# Side-chain replacements in a minibinder against an Acidobacteriota phosphatase-domain protein

The starting design is a 65-residue helical minibinder that rests its first two helices on a phosphotyrosine protein phosphatase I domain-containing protein from an Acidobacteriota bacterium. All structures and effects on binding are computed estimates, presumably sensible but never measured.

Target sequence: MKEILFLCQHGGAKSVIAASHFNRVAAERGLPFVATAAAAEDPYDTVPAPVADYLHREGTDVRELTPHHVAPEEIETAARIITIGCDLSGAHERWDDVPAASEDLEGSVVAIRRHVERLAEDLDGDR

Starting binder sequence: MELTESEKRYARSMFFDLYLEYRKSGHLDLFFEMVYFQMKKRGKSPAFADAAIRYVREEAELENA

Structure prediction before any mutation:
Amino acid sequence: MKEILFLCQHGGAKSVIAASHFNRVAAERGLPFVATAAAAEDPYDTVPAPVADYLHREGTDVRELTPHHVAPEEIETAARIITIGCDLSGAHERWDDVPAASEDLEGSVVAIRRHVERLAEDLDGDR
Amino acid sequence: MELTESEKRYARSMFFDLYLEYRKSGHLDLFFEMVYFQMKKRGKSPAFADAAIRYVREEAELENA
């Protein structure tokens, strides 16, 4: 089992959506990866309600999730580190074309899903 | 090991929907491996991971009975 680390600024929106969708795709395709979301800056206390409501409709419950600031050991042990609208030195990929979830939740979701599908195909092809 | 009610809610929120996906896709071996990996990273014991898996599987059977 290998870890994919998704980072966004506050760890409560874009990275959570990405991790949730990636984990579902990995389960569907039998990929030996699991995703974790974290904050590159100050984490939110909880996942914002609009994001939590969206994910609940998709079958994922994040209401008890507490966003956290990325730890050094997470950076050191992750197989891939992906930033979504934030910066981390040493990230493997950057997704800079994702709109802010607070301004365009649907557009954010669509962009993240497209990136996750491409990432999953790349990981499956590397088997 | 017996889970508390809060630990049951935690296990369900983390693993229940993924259990259903791994079962449907035929990859339960990876589900078990994923649970142990996630629980170890979060400082939970192997016994907690076993209890979480057992709880999630039992809940899934009750909902489909």

Residues belong to the binder unless labelled as the target's. On helix 1, L18 lies against target N23, Y22 and S25 meet target A27, and E21 sits near target E28. H27, in the following loop, touches target G30. On helix 2, L30 covers target G30 and P32, while E33, M34, F37, Q38 and K41 run across target M1 and the target strand residues E3, V34 and T36. Each mutant is built on and compared with the parent, the best design at that point.

## 1. Y22H/F37L

Y22H/F37L is predicted to destabilize the complex greatly. In the parent, Y22 rests on target A27 and F37 covers target M1, E3 and V34. The mutant cannot be placed reliably. Shrinking both side chains may weaken the packing of both helices, but their effects cannot be separated.

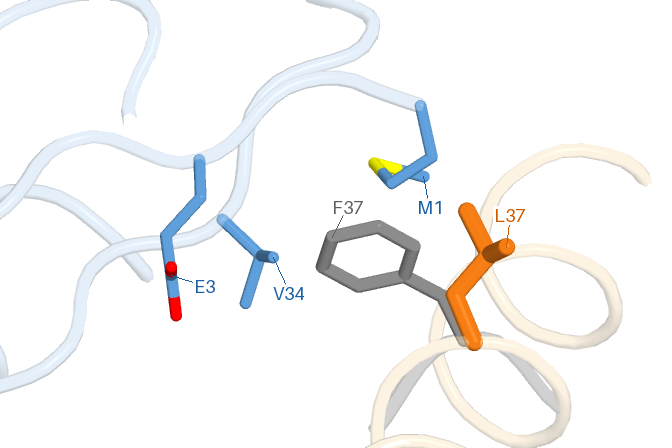
F37L overlaid on the parent's pose near target M1, E3 and V34, with the old side chain gray, the new one orange and target residues blue. Only one of the repeated predictions is pictured each time, with dashes for its possible hydrogen bonds; a bond that most other predictions lack is treated as absent in the text.

## 2. R9M/L18R/E33M/F37N

R9M/L18R/E33M/F37N scores far below the parent, and its binding mode is uncertain. A charge replaces the leucine against target N23, and a small amide replaces the ring over target M1 and V34. Lost nonpolar packing is a plausible cause, although the replacements near target E64 and M1 may contribute.

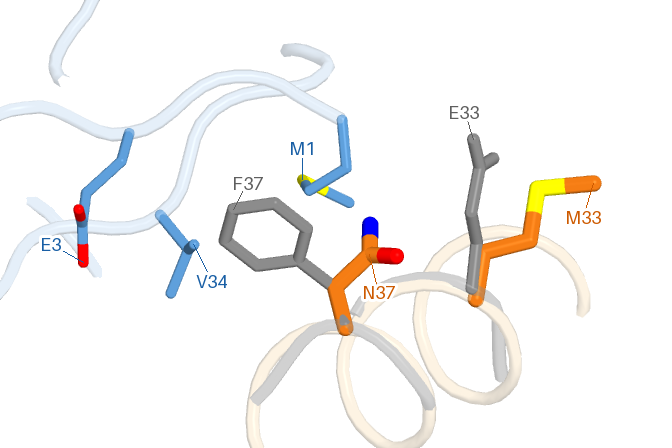
F37N and E33M overlaid on the parent's pose, with target M1, E3 and V34.

## 3. D17Y/R42Q

D17Y/R42Q is computed to be roughly neutral, and the parent is kept. Y17 lies against target G59 and T60, which the aspartate only grazed, and S13 gains a hydrogen bond to the backbone of target D61. Q42 gives up a marginal contact with target T36. Added contact does not necessarily improve a design.

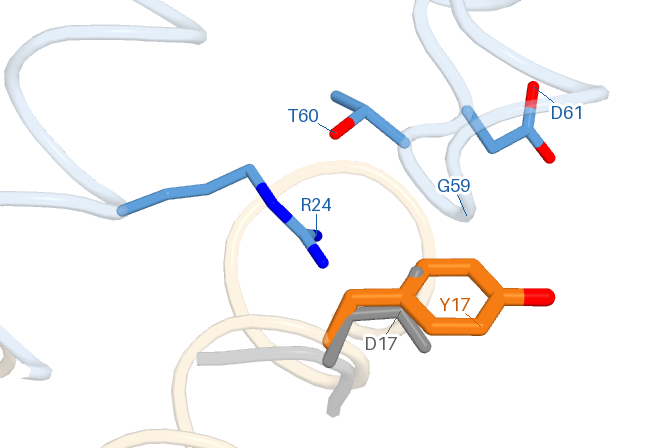
D17Y beside target R24, G59, T60 and D61.

## 4. L18E/S25Q

The predicted effect of L18E/S25Q is strongly negative. No dependable pose emerges, so only the old contacts offer clues. Glutamate puts a charge where leucine lay against target N23, and glutamine may be too long for the spot where serine bonded to the backbone of target A27.

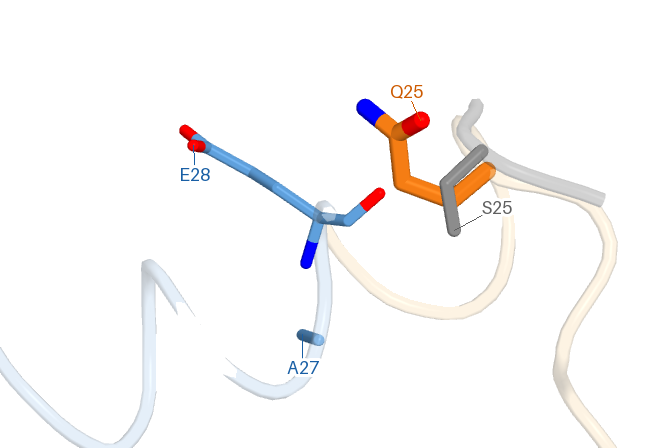
S25Q with target A27 and E28.

## 5. S13N/H27Y/M34K/Q38F

S13N/H27Y/M34K/Q38F is computed to be highly unfavorable. N13 stays peripheral, Y27 reaches target R29, and K41 gains a salt bridge to target E74, but L18 leaves target N23 and F37 leaves target M1. K34 and F38 still touch target V34. Holding a lysine charge against nonpolar target M1 and V34 may cost more than the new contacts return.

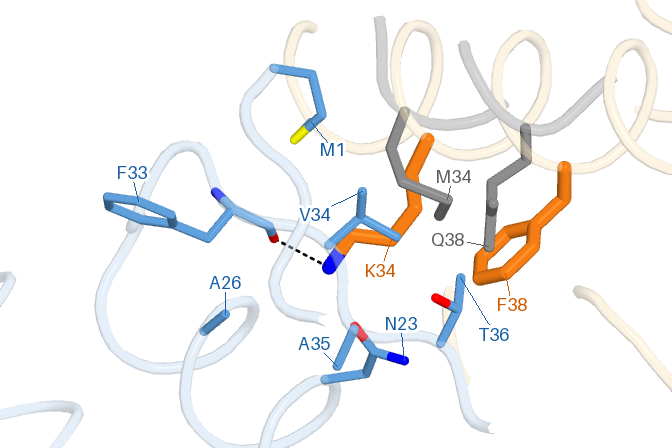
M34K and Q38F among target M1, N23, V34 and T36.

## 6. E21I/K41R

E21I/K41R is predicted to stabilize the complex and becomes the parent. E21 placed a negative charge beside target E28, whereas I21 nestles against target R24, A27 and E28. R41 keeps the salt bridge to target E3 and hydrogen-bonds to target T77 instead of target T36. Exchanging repulsion for nonpolar packing is a likely benefit, though neither replacement is tested alone.

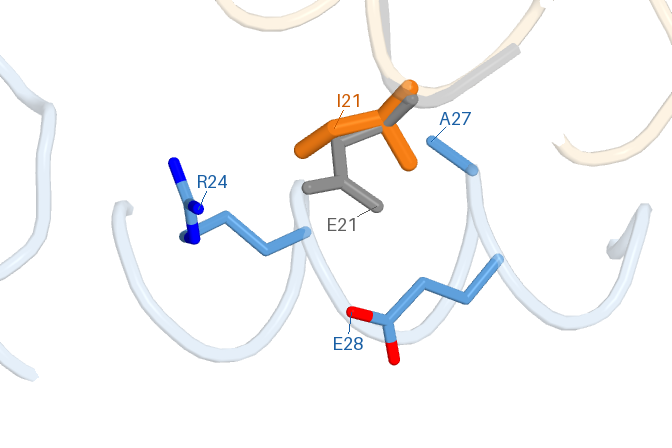
E21I facing target R24, A27 and E28.

## 7. S13V/L18N/S25T/E33D

S13V/L18N/S25T/E33D scores far below the new parent. V13 and N18 only skim target E64 and N23, respectively, where their predecessors were packed. T25 preserves the serine's contacts, and D33 remains marginal at target M1. Looser packing along helix 1 may explain the result, despite a new hydrogen bond from D17 to the backbone of target D61.

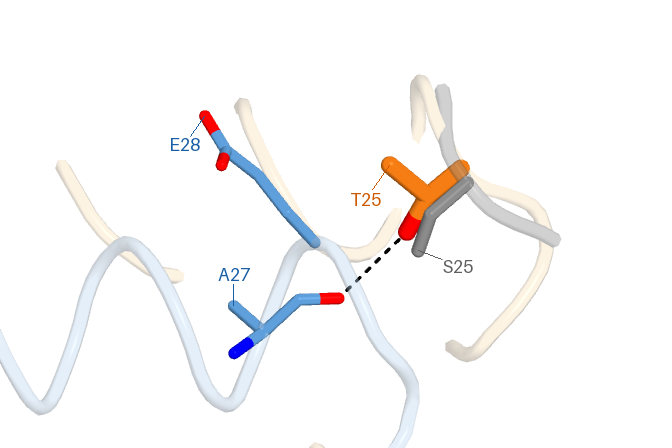
S25T next to target A27 and E28.

## 8. I21H/S25F/M34F/R41N

For I21H/S25F/M34F/R41N, the predicted effect is large and negative. H21 hydrogen-bonds to target R24 and E28 but no longer covers target A27. F25 has no hydroxyl for the target backbone, F34 loses target M1, and the short, neutral N41 forfeits the salt bridge to target E3. These losses on both helices apparently outweigh the histidine's new bonds.

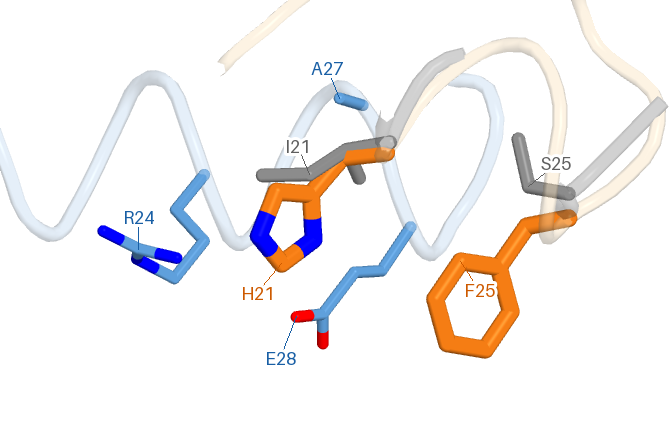
I21H and S25F with target R24, A27 and E28.

## 9. R9K/D17N/H27L/R41M

R9K/D17N/H27L/R41M is computed to be unfavorable. K9 and N17 settle against target E64 and G59, respectively, but L27 loosens from target G30 and L30 loses target P32. M41 can reproduce neither the arginine's salt bridge to target E3 nor its hydrogen bond to target T77. Removing the positive charge from this acidic patch probably contributes.

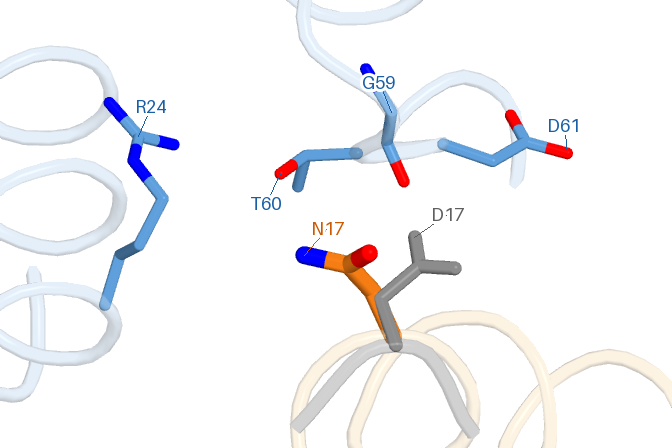
D17N near target R24, G59, T60 and D61.

## 10. D17N/L18F/Y22F/S25A

D17N/L18F/Y22F/S25A is predicted to destabilize the complex severely. F18 and F22 keep their respective partners, target N23 and A27, and N17 bonds to the backbone of target G59. A25 loses the hydrogen bond to target A27, and M34 slips off target M1. These modest shifts do not explain so large an effect.

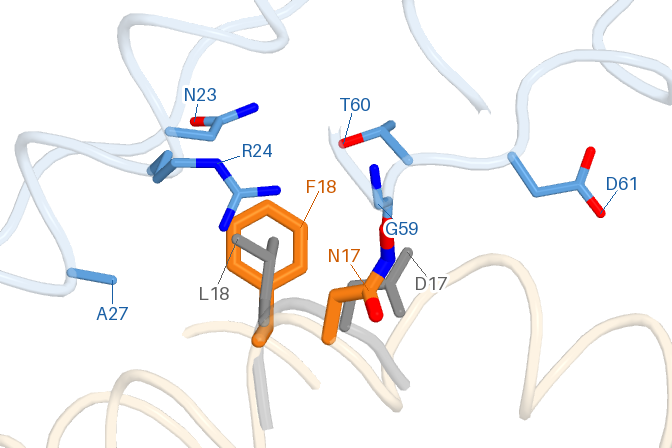
D17N and L18F with target N23, R24, A27 and G59.

## 11. R9N/L18A/R41T/R42E

R9N/L18A/R41T/R42E scores far below the parent and has no well-defined placement. Alanine removes most of the side chain that met target N23, and threonine cannot form a salt bridge with target E3. Losing three arginines while adding a glutamate probably also suits this acidic surface poorly.

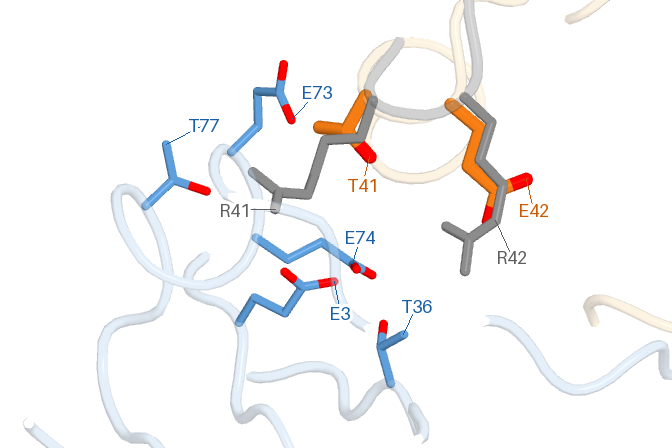
R41T and R42E overlaid on the parent's pose, with target E3, T36, E74 and T77.

## 12. Y22R/L30D

The predicted effect of Y22R/L30D is sharply negative, and the binder's position becomes uncertain. In the parent, Y22 covers target A27 while L30 covers target G30 and P32. These target residues offer no countercharge, so arginine and aspartate would presumably shed water with little compensation.

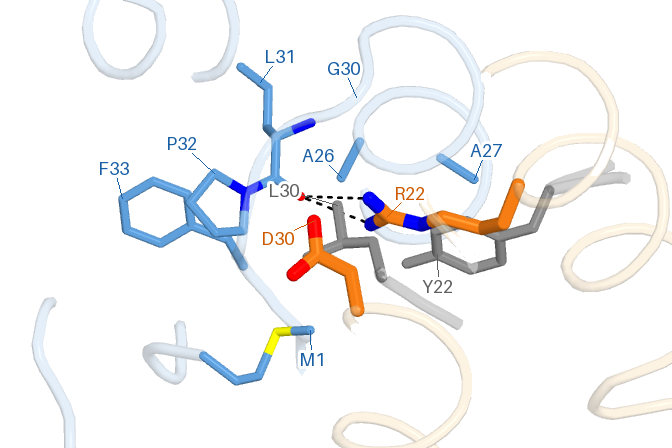
L30D and Y22R around target A27, G30 and P32.

## 13. D17T/S25Q/L30D/R41D

D17T/S25Q/L30D/R41D is computed to be very unfavorable, with no trustworthy pose. In the parent's arrangement, D41 would face the like charge of target E3, and D30 would sit on nonpolar target P32. Either mismatch could matter, as could the two replacements on helix 1.

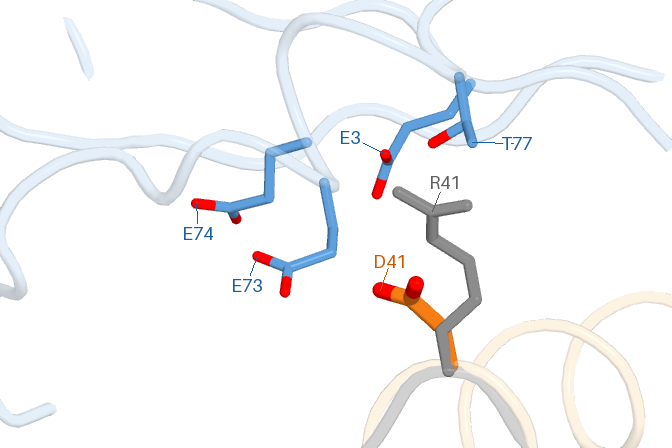
R41D overlaid on the parent's pose, with target E3, E73, E74 and T77.

## 14. L30F/E33D

L30F/E33D scores below the parent. F30 keeps target G30 but exchanges target P32 for target L31, while D33, like the glutamate before it, hardly reaches target M1. The flat ring may fit this target loop less well than leucine does, although the shorter acid cannot be excluded as a cause.

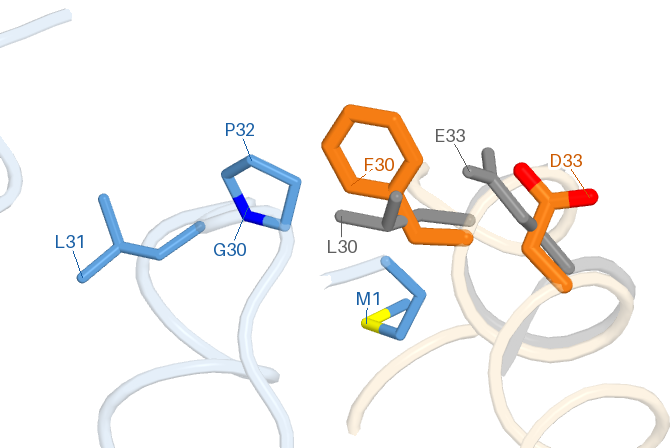
L30F and E33D with target M1, G30, L31 and P32.

## 15. D17N/S25G/F37Y/R57L

D17N/S25G/F37Y/R57L scores about level with the parent and is not carried forward. N17 bonds to the backbone of target G59, and Y37 retains the ring's packing while adding a hydrogen bond to target E3. G25 loses the serine's contacts, and position 57 on helix 3 stays off the interface. The serine's bond to target A27 thus seems dispensable, or at least replaceable by gains elsewhere.

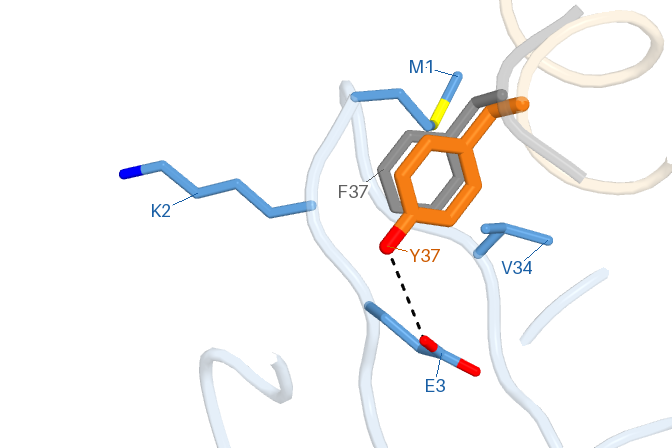
F37Y over target M1, K2, E3 and V34.

## 16. S6K/S13G/F16Y/F37I

The predicted effect of S6K/S13G/F16Y/F37I is positive, and this mutant becomes the parent. G13 forms a main-chain hydrogen bond with the backbone of target D61. K6 and Y10 now meet target E64, and Y10 and M14 reach target L65. Removing the side chain at position 13 may let helix 1 approach this target loop more closely.

I37 keeps the phenylalanine's partners, and Y16 makes no lasting contact. The gain comes despite S25 losing target E28 and R41 losing its bond to target T77, and it cannot be assigned to any one replacement.

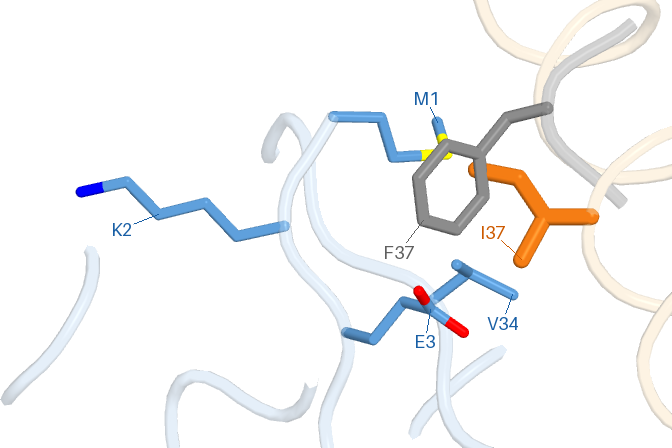
F37I over target M1, K2, E3 and V34.

## 17. G13H/L18Y/M34I/Q38Y

G13H/L18Y/M34I/Q38Y is predicted to destabilize the complex greatly. H13 bonds to target D61, but the link between backbones is gone. K6 packing and an R9 salt bridge at target E64 also disappear, and Y10 leaves target L65. Y18 and I34 keep the old partners, while Y38 trades hydrogen bonds with target A35 and T36 for bonding to target N23. Added bulk at positions 13 and 18 may lever helix 1 away from the target loop.

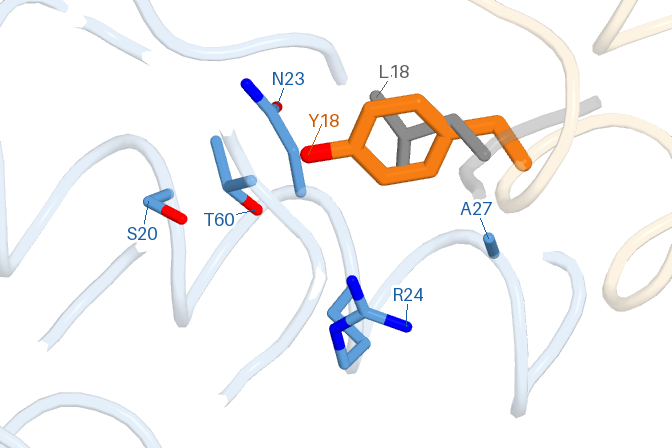
L18Y among target S20, N23, R24, A27 and T60.

## 18. G13S/I21K/L30Y/R42Y

G13S/I21K/L30Y/R42Y is computed to be unfavorable. K21 gains a salt bridge to target E28, Y30 adds target L31, and Y42 reaches target T36, A37 and H68. However, S13 lacks the main-chain bond to target D61, R9 loses its salt bridge to target E64, and Y10 and M14 part from target L65. The seating of helix 1 appears to matter more than the added contacts.

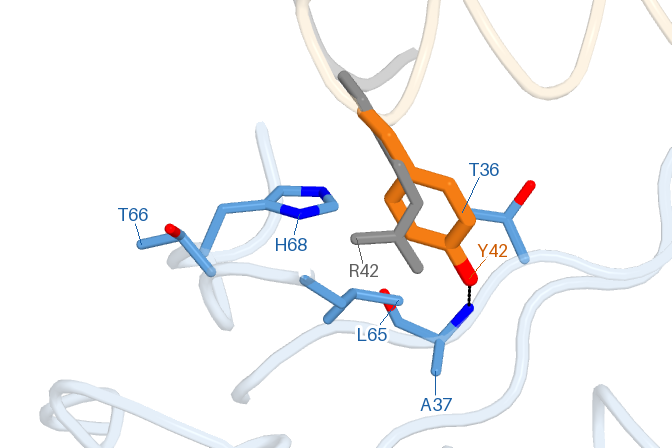
R42Y with target T36, A37, L65 and H68.

## 19. L18F/R41K

L18F/R41K scores far below the parent. Locally little seems amiss: F18 still lies against target N23 and R24, and K41 forms salt bridges with target E3 and E74. Farther away, K6 and R9 lose their interactions with target E64, and Y10 loses target L65. The same losses accompany L18Y in mutant 17, suggesting that a ring here displaces helix 1, though a cost from R41K remains possible.

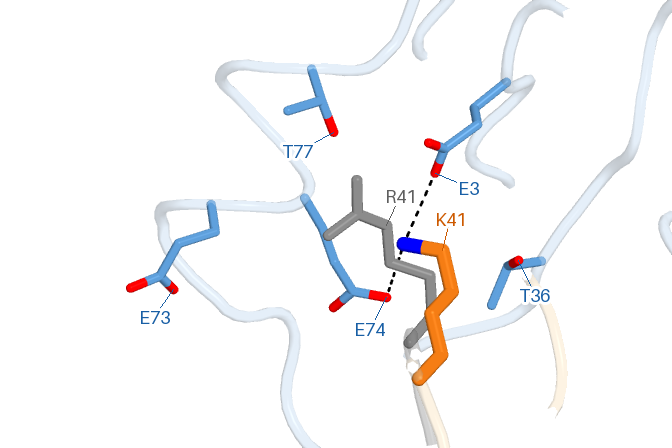
R41K with target E3, T36, E74 and T77.

## The final design

The best design is mutant 16, which scores far above the start. It carries E21I/K41R from mutant 6 together with S6K/S13G/F16Y/F37I, and its interface is predicted with confidence.

Final binder sequence: MELTEKEKRYARGMFYDLYLIYRKSGHLDLFFEMVYIQMKRRGKSPAFADAAIRYVREEAELENA

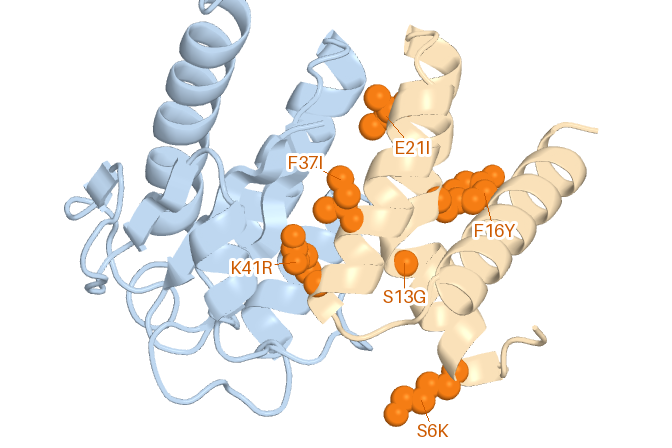
The final complex, with the target pale blue, the binder pale orange and side chains that differ from the start as orange spheres.

## What the target wants from a binder

Because every mutant combines replacements, preferences at single positions are inferences. On helix 1, the predictions favor a close approach to the target loop from G59 to L65. Glycine at 13 bonds to the backbone of target D61, K6 and R9 meet target E64, and Y10 and M14 cover target L65. Against the target helix bearing N23 to E28, they favor leucine at 18, a nonpolar isoleucine rather than an acid at 21, tyrosine at 22, and serine or possibly glycine at 25. Every mutant that replaces L18 or Y22 scores far below its parent.

On helix 2, the predictions favor a nonpolar face of L30, M34 and I37 over target M1, P32 and V34, with phenylalanine or tyrosine also accommodated at 37. Beside it, Q38 hydrogen-bonds to the target strand, and a positive charge at 41, preferably arginine, pairs with target E3.

The predictions disfavor designs with charges at 18, 22, 30 or 34, rings at 18 or 30, bulk at 13 or 25, or a neutral or acidic residue at 41. They also give little reward for extra hydrogen bonds or salt bridges when the existing packing loosens.